Target: the polymerase beta nucleotidyltransferase domain-containing protein from Candidatus Hakubella thermalkaliphila.

Target sequence (possibly a single domain): MVSGETMTRIKLPAQELERLKVGLVYIFGSQTLGIQTPLSDIDIGIVFFDRKILDDFRMRRKTYTELYDVFADIFPTTLEKELDLVFLQQTPLDFQYDGIVKGKILDQRDPKFRVDYEEQILVSI

Starting nanobody, numbered sequentially rather than by an antibody scheme: QLQLVESGGGLVQAGGSMRLSCAASRNIDFYSTGWHRQAPGKQRELVAKINAFIADSADSVKGRFTISRDNTKNTVYLQMNSLKVEDTAVYYCAARYIGRISKYWGQGTQVTVSS

The predicted pose of the binder on its target:
Amino acid sequence: MVSGETMTRIKLPAQELERLKVGLVYIFGSQTLGIQTPLSDIDIGIVFFDRKILDDFRMRRKTYTELYDVFADIFPTTLEKELDLVFLQQTPLDFQYDGIVKGKILDQRDPKFRVDYEEQILVSI
Amino acid sequence: QLQLVESGGGLVQAGGSMRLSCAASRNIDFYSTGWHRQAPGKQRELVAKINAFIADSADSVKGRFTISRDNTKNTVYLQMNSLKVEDTAVYYCAARYIGRISKYWGQGTQVTVSS
């Protein structure tokens, strides 16, 4: 008896994400609400292990550009099908809450870090 | 509610330049923003878009139009150079909160390019 096909998973470049100190990657928006179309935007949320990378604008800009290139290689995008990244730790708490409740995890380097991050957000609401 | 107000449109001769502005009623840091245009009898088309640090534009305007954003003024700009008669349209500013589906739209500003 043959089981169904293994669910397709997005493969993220672990070495690049680790170099950039990425702790968690979420996908959210229309991609997770079951209403996606071929032109649906791709919304990615990033959580870093160490928030210090977010303290300096030049560091943030460099890191954003590098991560954008990583995800643009993974997700086919067009002018109309937008790839958007957001550093969740810089967003309001209610945005982060919506992201973790309504979004889906694409990558987690450390499962304990994910639990700690999500608990912190849920308690703060 | 996010409100968007375009300005800077008007009449310009072919080959000329024009800068459109779109003032947002609140902080746009977490919005994907852009410009669309609609010529008479045609469908509205995306012209250029910009999010936090990444900008892109349609092939038909690449090299001539540049989108930019000033977060301290909550304003999105479209610099239009080497204008052509076919660029004549109503230009609309649009914004979408990242992670949401719905877009907010401005009222539009007319750009008319005369030969």
């Amino acid at each position: 008896m043959v089981s169904g096909e293994t669910m397709t998973r997005i493969k993220l470049p672990a070495q690049e994400l680790e170099r950039l100190k990425v702790g968690l990657v979420y996908i959210f928006g229309s991609q997770t609400l079951g209403i996606q179309t071929p032109l649906s935007d791709i919304d990615i949320g990033i959580v870093f292990f160490d928030r210090k990378i977010l303290d300096d604008f030049r560091m943030r800009r460099k890191t954003y550009t590098e991560l954008y290139d990583v995800f643009a290689d993974i997700f086919p995008t067009t002018l109309e099908k937008e790839l958007d990244l957001v550093f969740l730790q810089q967003t309001p708490l209610d945005f982060q809450y919506d992201g973790i409740v309504k979004g889906k995890i694409l990558d987690q380097r450390d499962p304990k870090f994910r639990v700690d991050y999500e608990e912190q957000i849920l308690v703060s609401i | 509610q996010l409100q968007l107000v375009e300005s800077g449109g008007g009449l310009v001769q072919a080959g000329g330049s024009m800068r459109l502005s779109c003032a947002a009623s609140r902080n746009i840091d977490f919005y994907s923003t852009g410009w669309h245009r609609q010529a008479p009898g045609k469908q509205r088309e995306l012209v250029a878009k910009i999010n936090a640090f990444i900008a892109d534009s349609a092939d038909s305007v690449k090299g001539r139009f540049t989108i930019s954003r000033d977060n301290t003024k909550n304003t999105v700009y479209l610099q239009m150079n080497s204008l052509k008669v076919e660029d004549t349209a109503v230009y609309y500013c649009a914004a979408r909160y990242i992670g949401r589906i719905s877009k907010y739209w401005g009222q539009g500003t007319q750009v008319t390019v005369s030969s």

Every structure and binding effect described here was predicted by computation, not measured.

## Candidate 1: S57Y+G99F

With S57Y in CDR2 and G99F in CDR3, predicted affinity decreased. The binder's Gly99 had made a backbone hydrogen bond to target Asp43, which Phe99 traded for packing against target Phe28, Phe95, Asp98 and Gly99. Binder position 57 only grazed target Leu79 either way. The bulky ring may have displaced CDR3, though neither edit was tested alone. The starting design remained the current lead.

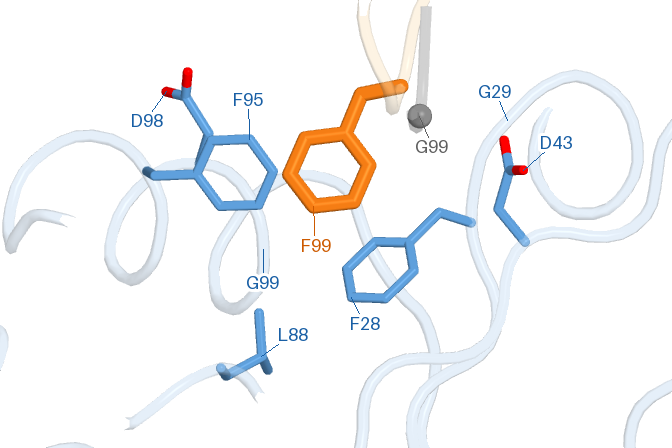
G99F, with the old side chain in gray, the new one in orange and target residues, including Phe28, Asp43 and Phe95, in blue. Only one of the repeated predictions is pictured each time, with dashes for its possible hydrogen bonds; the text counts only contacts that most of the models share.

## Candidate 2: G99T+R100K

The CDR3 pair G99T+R100K improved the modelled interface and became the current lead. Binder Thr99 lay against target Phe28, Asp43 and Phe95 in place of glycine's backbone hydrogen bond. Binder Arg100 had formed a salt bridge with target Asp98, whereas Lys100 found no lasting partner. With polar contacts lost, the gain is hard to explain, and neither edit can take the credit alone.

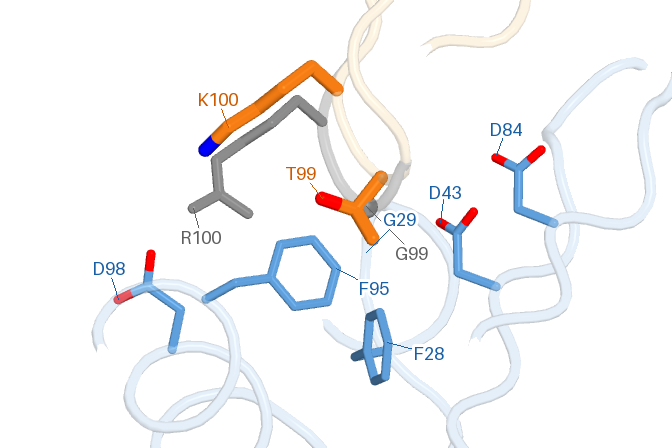
G99T and R100K beside target Phe28, Asp43, Phe95 and Asp98.

## Candidate 3: I101E

I101E, in CDR3, left predicted affinity about the same and was not kept. The isoleucine had only brushed target Ile35, while the glutamate hydrogen-bonded to target Ser30. That bond may have done no more than repay the cost of taking water away from a carboxylate.

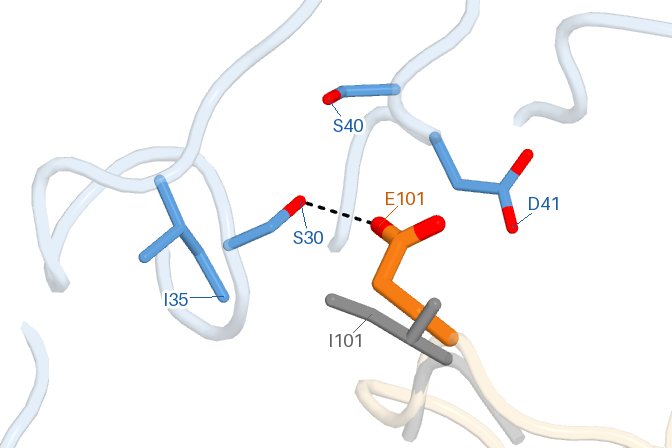
I101E near target Ser30 and Ile35.

## Candidate 4: N51D+S57K

The predicted effect of N51D+S57K, both in CDR2, was strongly negative. In the current lead, Asn51 hydrogen-bonded to target Tyr64 and Ser57 hardly reached target Leu79. The candidate could not be placed reliably on the target, so its contacts are unknown. Repulsion between binder Asp51 and target Glu82 is plausible, but the lysine may share the blame.

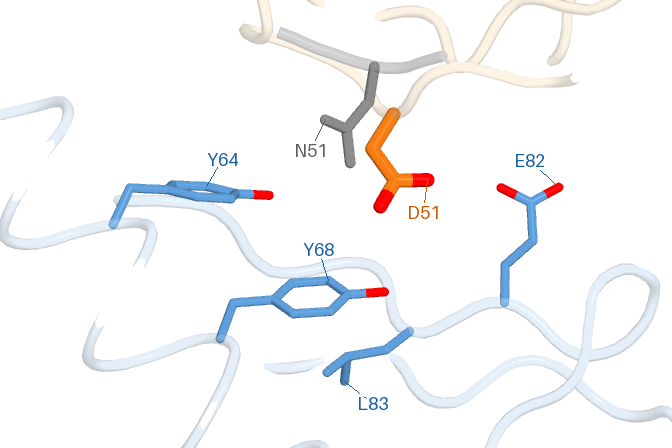
N51D overlaid on the earlier design's pose, with target Tyr64, Tyr68, Glu82 and Leu83.

## Candidate 5: D56L+T99R

The modelled interface deteriorated sharply with D56L in CDR2 and T99R in CDR3. Binder Asp56 had rested on target Leu79, and binder Thr99 on target Phe28, Asp43 and Phe95. No trustworthy binding geometry emerged afterwards. Arginine may be too long for the space at 99, although its effect cannot be separated from the leucine's.

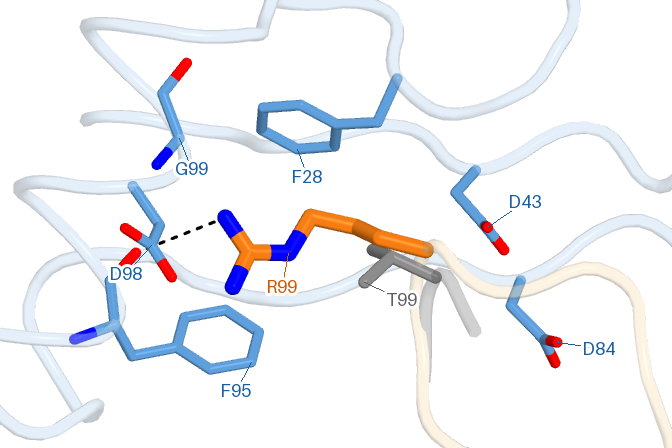
T99R among target Phe28, Asp43, Asp84 and Phe95.

## Candidate 6: N51Q

Predicted affinity increased with the single CDR2 edit N51Q, which was carried forward. Binder Asn51 had hydrogen-bonded to target Tyr64, whereas Gln51 packed against target Asp84 and hydrogen-bonded to it. Binder Ala52 also settled against Tyr64. The extra methylene probably let the neutral amide donate a better-placed hydrogen bond to this acidic target strand.

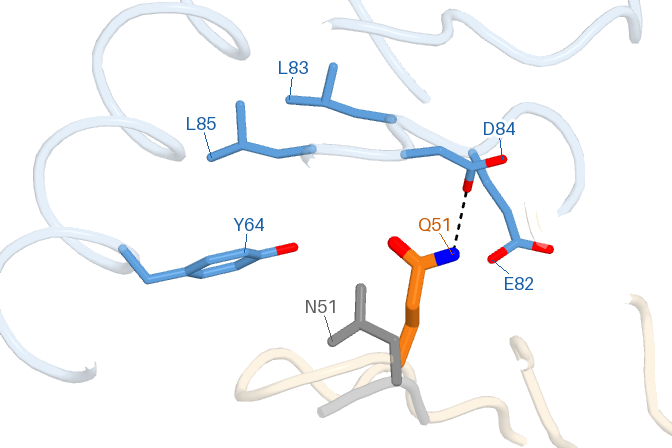
N51Q with target Tyr64, Glu82 and Asp84.

## Candidate 7: S57W+Y97V

Combining S57W in CDR2 with Y97V in CDR3 was expected to hurt badly. Binder Trp57 made little more of target Leu79 than serine had, and binder Val97 still met target Phe95, though without tyrosine's broad ring. Elsewhere, binder Ser32 lost its hydrogen bond to target Glu82, and binder Lys49 lost those to the backbone of target Thr78 and Leu79. This suggests a shifted binder, which either edit could have caused.

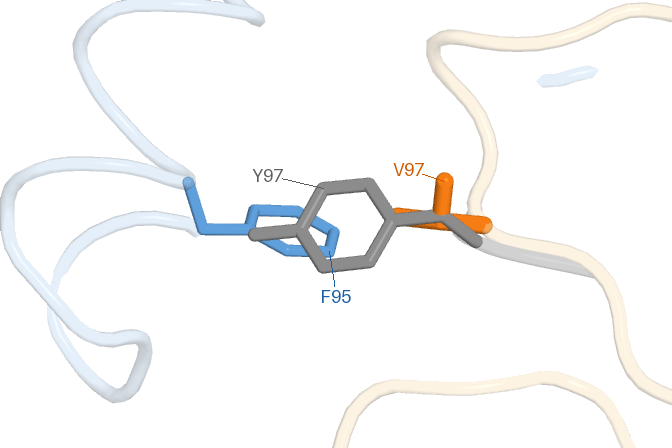
Y97V and target Phe95, with the old binder overlaid on the new pose.

## Candidate 8: F30L+T99G

F30L in CDR1, together with T99G in CDR3, had a positive predicted effect, and this candidate became the current lead. Binder Leu30 kept phenylalanine's contacts with target Thr91 and Pro92 and also reached Phe95. Binder Gly99 gave up threonine's contact with Phe95 but recovered the backbone hydrogen bond to target Asp43. Binder Gln51 added a hydrogen bond to target Glu82, and binder Ile98 reached target Phe28. Better hydrophobic fit and the restored bond may both have contributed.

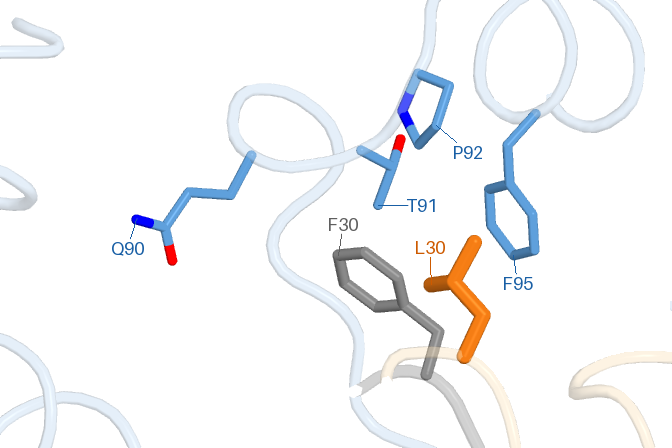
F30L next to target Thr91, Pro92 and Phe95.

## Candidate 9: I98V

Shortening a CDR3 side chain with I98V was neutral in the prediction, so the current lead stood. Valine met the same target residues as isoleucine (Phe28, Asp84 and Phe95), suggesting that the extra carbon was dispensable. Binder Gln51 switched from target Glu82 and Asp84 to Tyr64 at no evident cost.

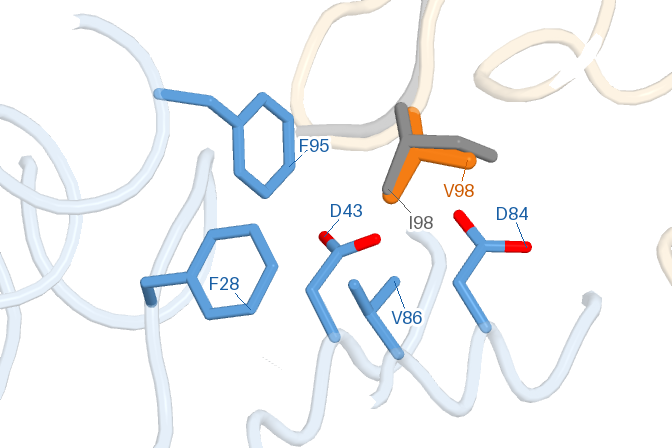
I98V with target Phe28, Asp84 and Phe95.

## Candidate 10: Y97F

Predicted affinity held steady with Y97F in CDR3, and the edit was not adopted. Both rings leaned on target Phe95, although binder Leu30 lost contact with target Pro92. The hydroxyl apparently added little to this aromatic contact.

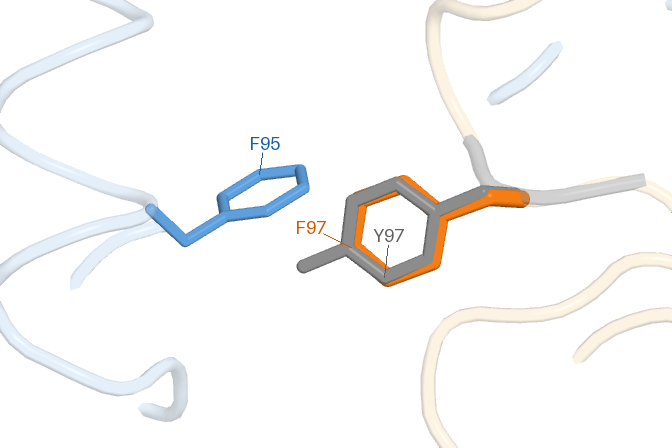
Y97F beside target Phe95.

## Candidate 11: I101E

Tried again on the updated current lead, I101E made no appreciable predicted difference and was left out. This time binder Ile101 had packed against target Ser30 and Ile35, while Glu101 touched and hydrogen-bonded to target Ser30 and Ser40. Swapping nonpolar contact for polar bonds seems to have been an even trade.

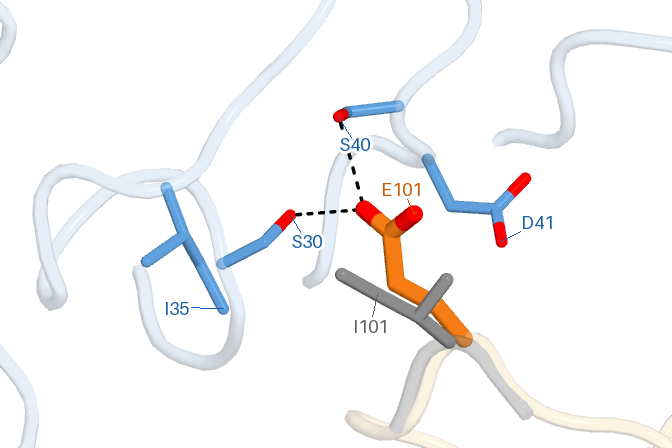
I101E among target Ser30, Ile35 and Ser40.

## Candidate 12: A52M+Y97M

A52M in CDR2 plus Y97M in CDR3 decreased predicted affinity. Binder Met52 lay against target Tyr64 as alanine had, but binder Met97 failed to keep tyrosine's contact with target Phe95. Binder Leu30 also left target Pro92. Losing the ring at 97 is a likely cause, though the pairing leaves that unproven.

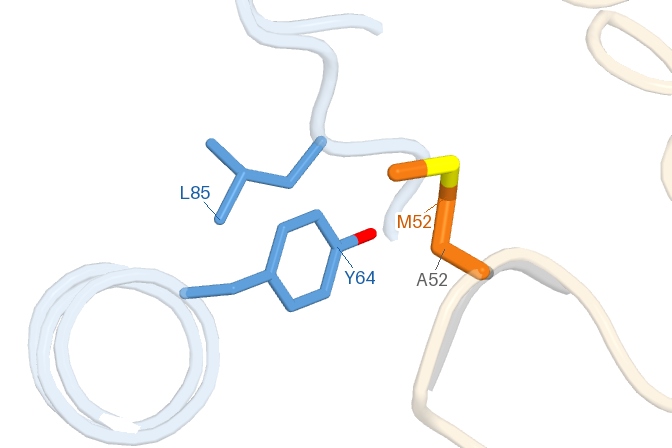
A52M near target Tyr64 and Leu85.

## Candidate 13: I101Y

The CDR3 edit I101Y was expected neither to help nor to hurt, and was not retained. Tyrosine gave up isoleucine's contacts with target Ser30 and Ile35 without finding a stable replacement. Taken with the glutamate results, this suggests that binder position 101 contributed little.

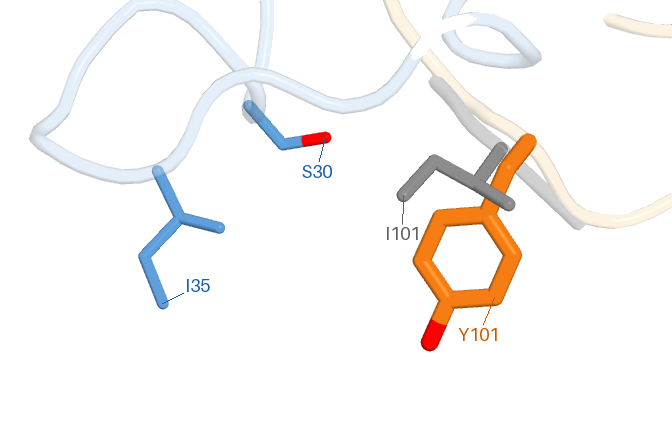
I101Y with target Ser30 and Ile35.

## Candidate 14: G99A

With G99A in CDR3, the modelled interface was about as good as before, and glycine stayed. Alanine preserved the backbone hydrogen bond to target Asp43, added one to Asp84, and packed against Phe28 and Asp43. Meanwhile, binder Leu30 lost target Phe95 and binder Ile98 lost target Phe28, so gains and losses may have cancelled.

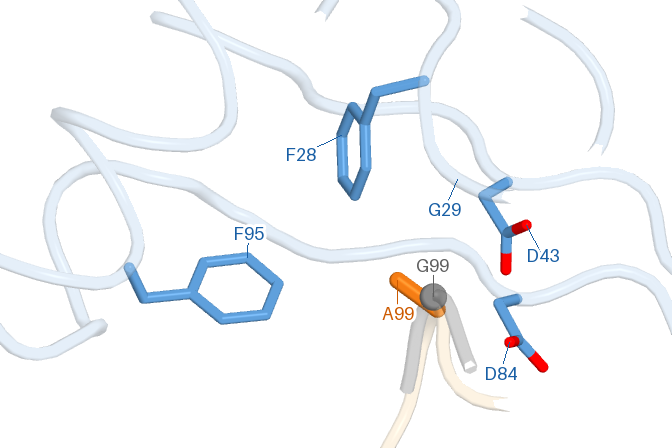
G99A beside target Phe28, Asp43 and Asp84.

## Candidate 15: R96H+G99N

The modelled interface deteriorated under the CDR3 pair R96H+G99N. Binder Arg96 had formed salt bridges with target Asp41, Glu82 and Asp84, whereas the shorter, mostly neutral histidine only hydrogen-bonded to Asp41. Binder Asn99 touched target Phe28 and Phe95 but lacked the backbone bond to Asp43, and binder Gln51 let go of Glu82 and Asp84. Weaker engagement of this acidic patch probably explains the decline, with either edit possibly responsible.

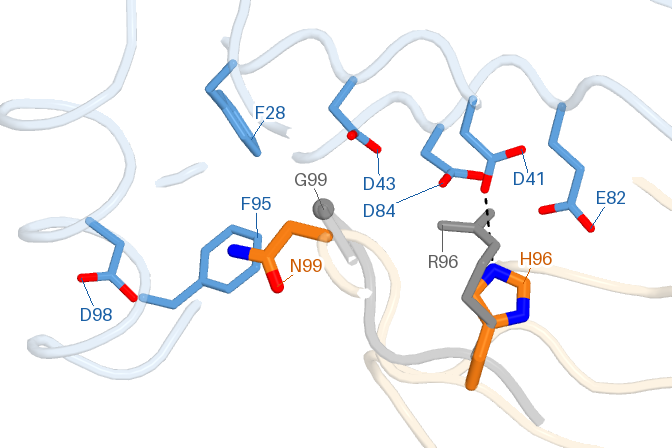
R96H and G99N with target Phe28, Asp41, Asp43, Glu82 and Asp84.

## Candidate 16: F53D

Predicted affinity decreased steeply with F53D in CDR2. Binder Phe53 had covered Phe57, Arg61 and Tyr64 on a target helix. Aspartate formed a salt bridge with Arg61 but lost both aromatic neighbours. A charge pair apparently could not make up for the nonpolar surface that the ring had buried.

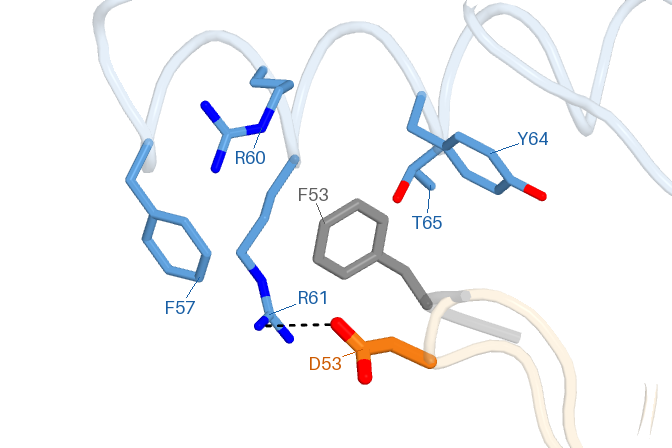
F53D facing target Phe57, Arg61 and Tyr64.

## Candidate 17: K49E+R96S

K49E in CDR2 with R96S in CDR3 had a large negative predicted effect. Binder Lys49 had hydrogen-bonded to the backbone of target Thr78 and Leu79 and lain against Glu82, while binder Arg96 paired with the target's acidic patch. Modelling gave no dependable complex for this candidate. Removing two positive charges and adding a negative one probably spoiled the electrostatic match, though each edit's share is unknown.

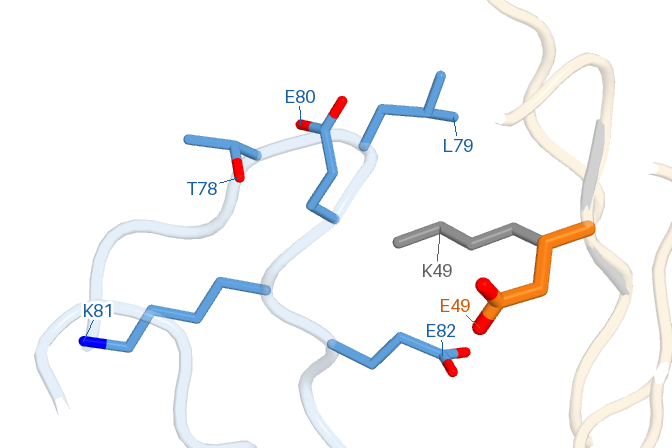
K49E overlaid on the earlier design's pose, with target Thr78, Leu79 and Glu82.

## Candidate 18: F53W

F53W in CDR2 left predicted affinity essentially unchanged, and the current lead was kept. Tryptophan covered target Phe57, Arg61 and Tyr64 as phenylalanine had, while binder Gln51 lost its hydrogen bond to target Glu82. The helix seems to accept either ring without rewarding the larger one.

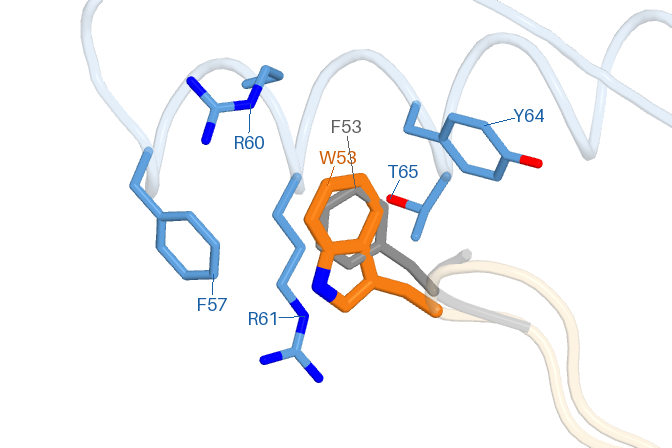
F53W beside target Phe57, Arg61 and Tyr64.

## The resulting design

Candidate 8 was the best overall, with a confidently modelled interface that was much improved over the start. It carried F30L+N51Q+R100K, position 99 having returned to glycine. Only N51Q was tested alone.

Final sequence: QLQLVESGGGLVQAGGSMRLSCAASRNIDLYSTGWHRQAPGKQRELVAKIQAFIADSADSVKGRFTISRDNTKNTVYLQMNSLKVEDTAVYYCAARYIGKISKYWGQGTQVTVSS

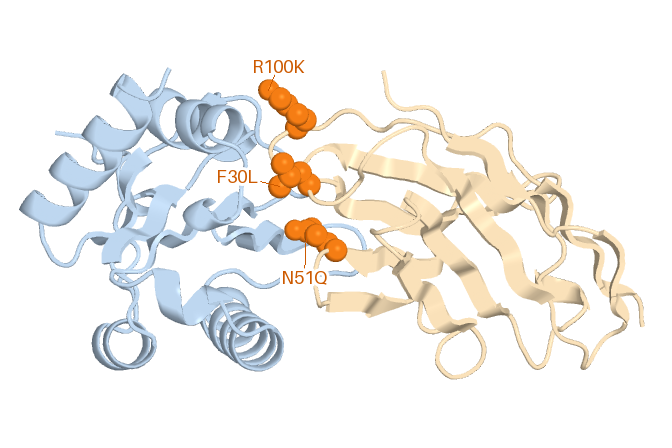
The whole final complex, with the target in pale blue, the binder in pale orange and side chains that differ from the start as orange spheres.

Around the target's acidic patch of Asp41, Asp43, Glu82 and Asp84, the predictions favor positive charges and hydrogen bond donors on the binder. Arg96 supplied the salt bridges, Gln51 and Ser32 made neutral hydrogen bonds, and Lys49 held the neighbouring target loop. Binder position 99 seems best kept small, since glycine and alanine preserved the backbone bond and threonine appeared in an improved candidate.

On the hydrophobic surfaces, they favor an aromatic ring at binder position 53 against the target helix, with binder Ile54 alongside. Around target Phe95, they favor binder Leu30, tyrosine or phenylalanine at 97, and isoleucine or valine at 98. Binder position 101 tolerated varied chemistry.

The clearest thing to avoid is aspartate at binder position 53. Less certainly, because these edits came in pairs, the predictions also disfavor acidic residues at 49 or 51, loss of Arg96, loss of the ring at 97, and phenylalanine, arginine or asparagine at 99.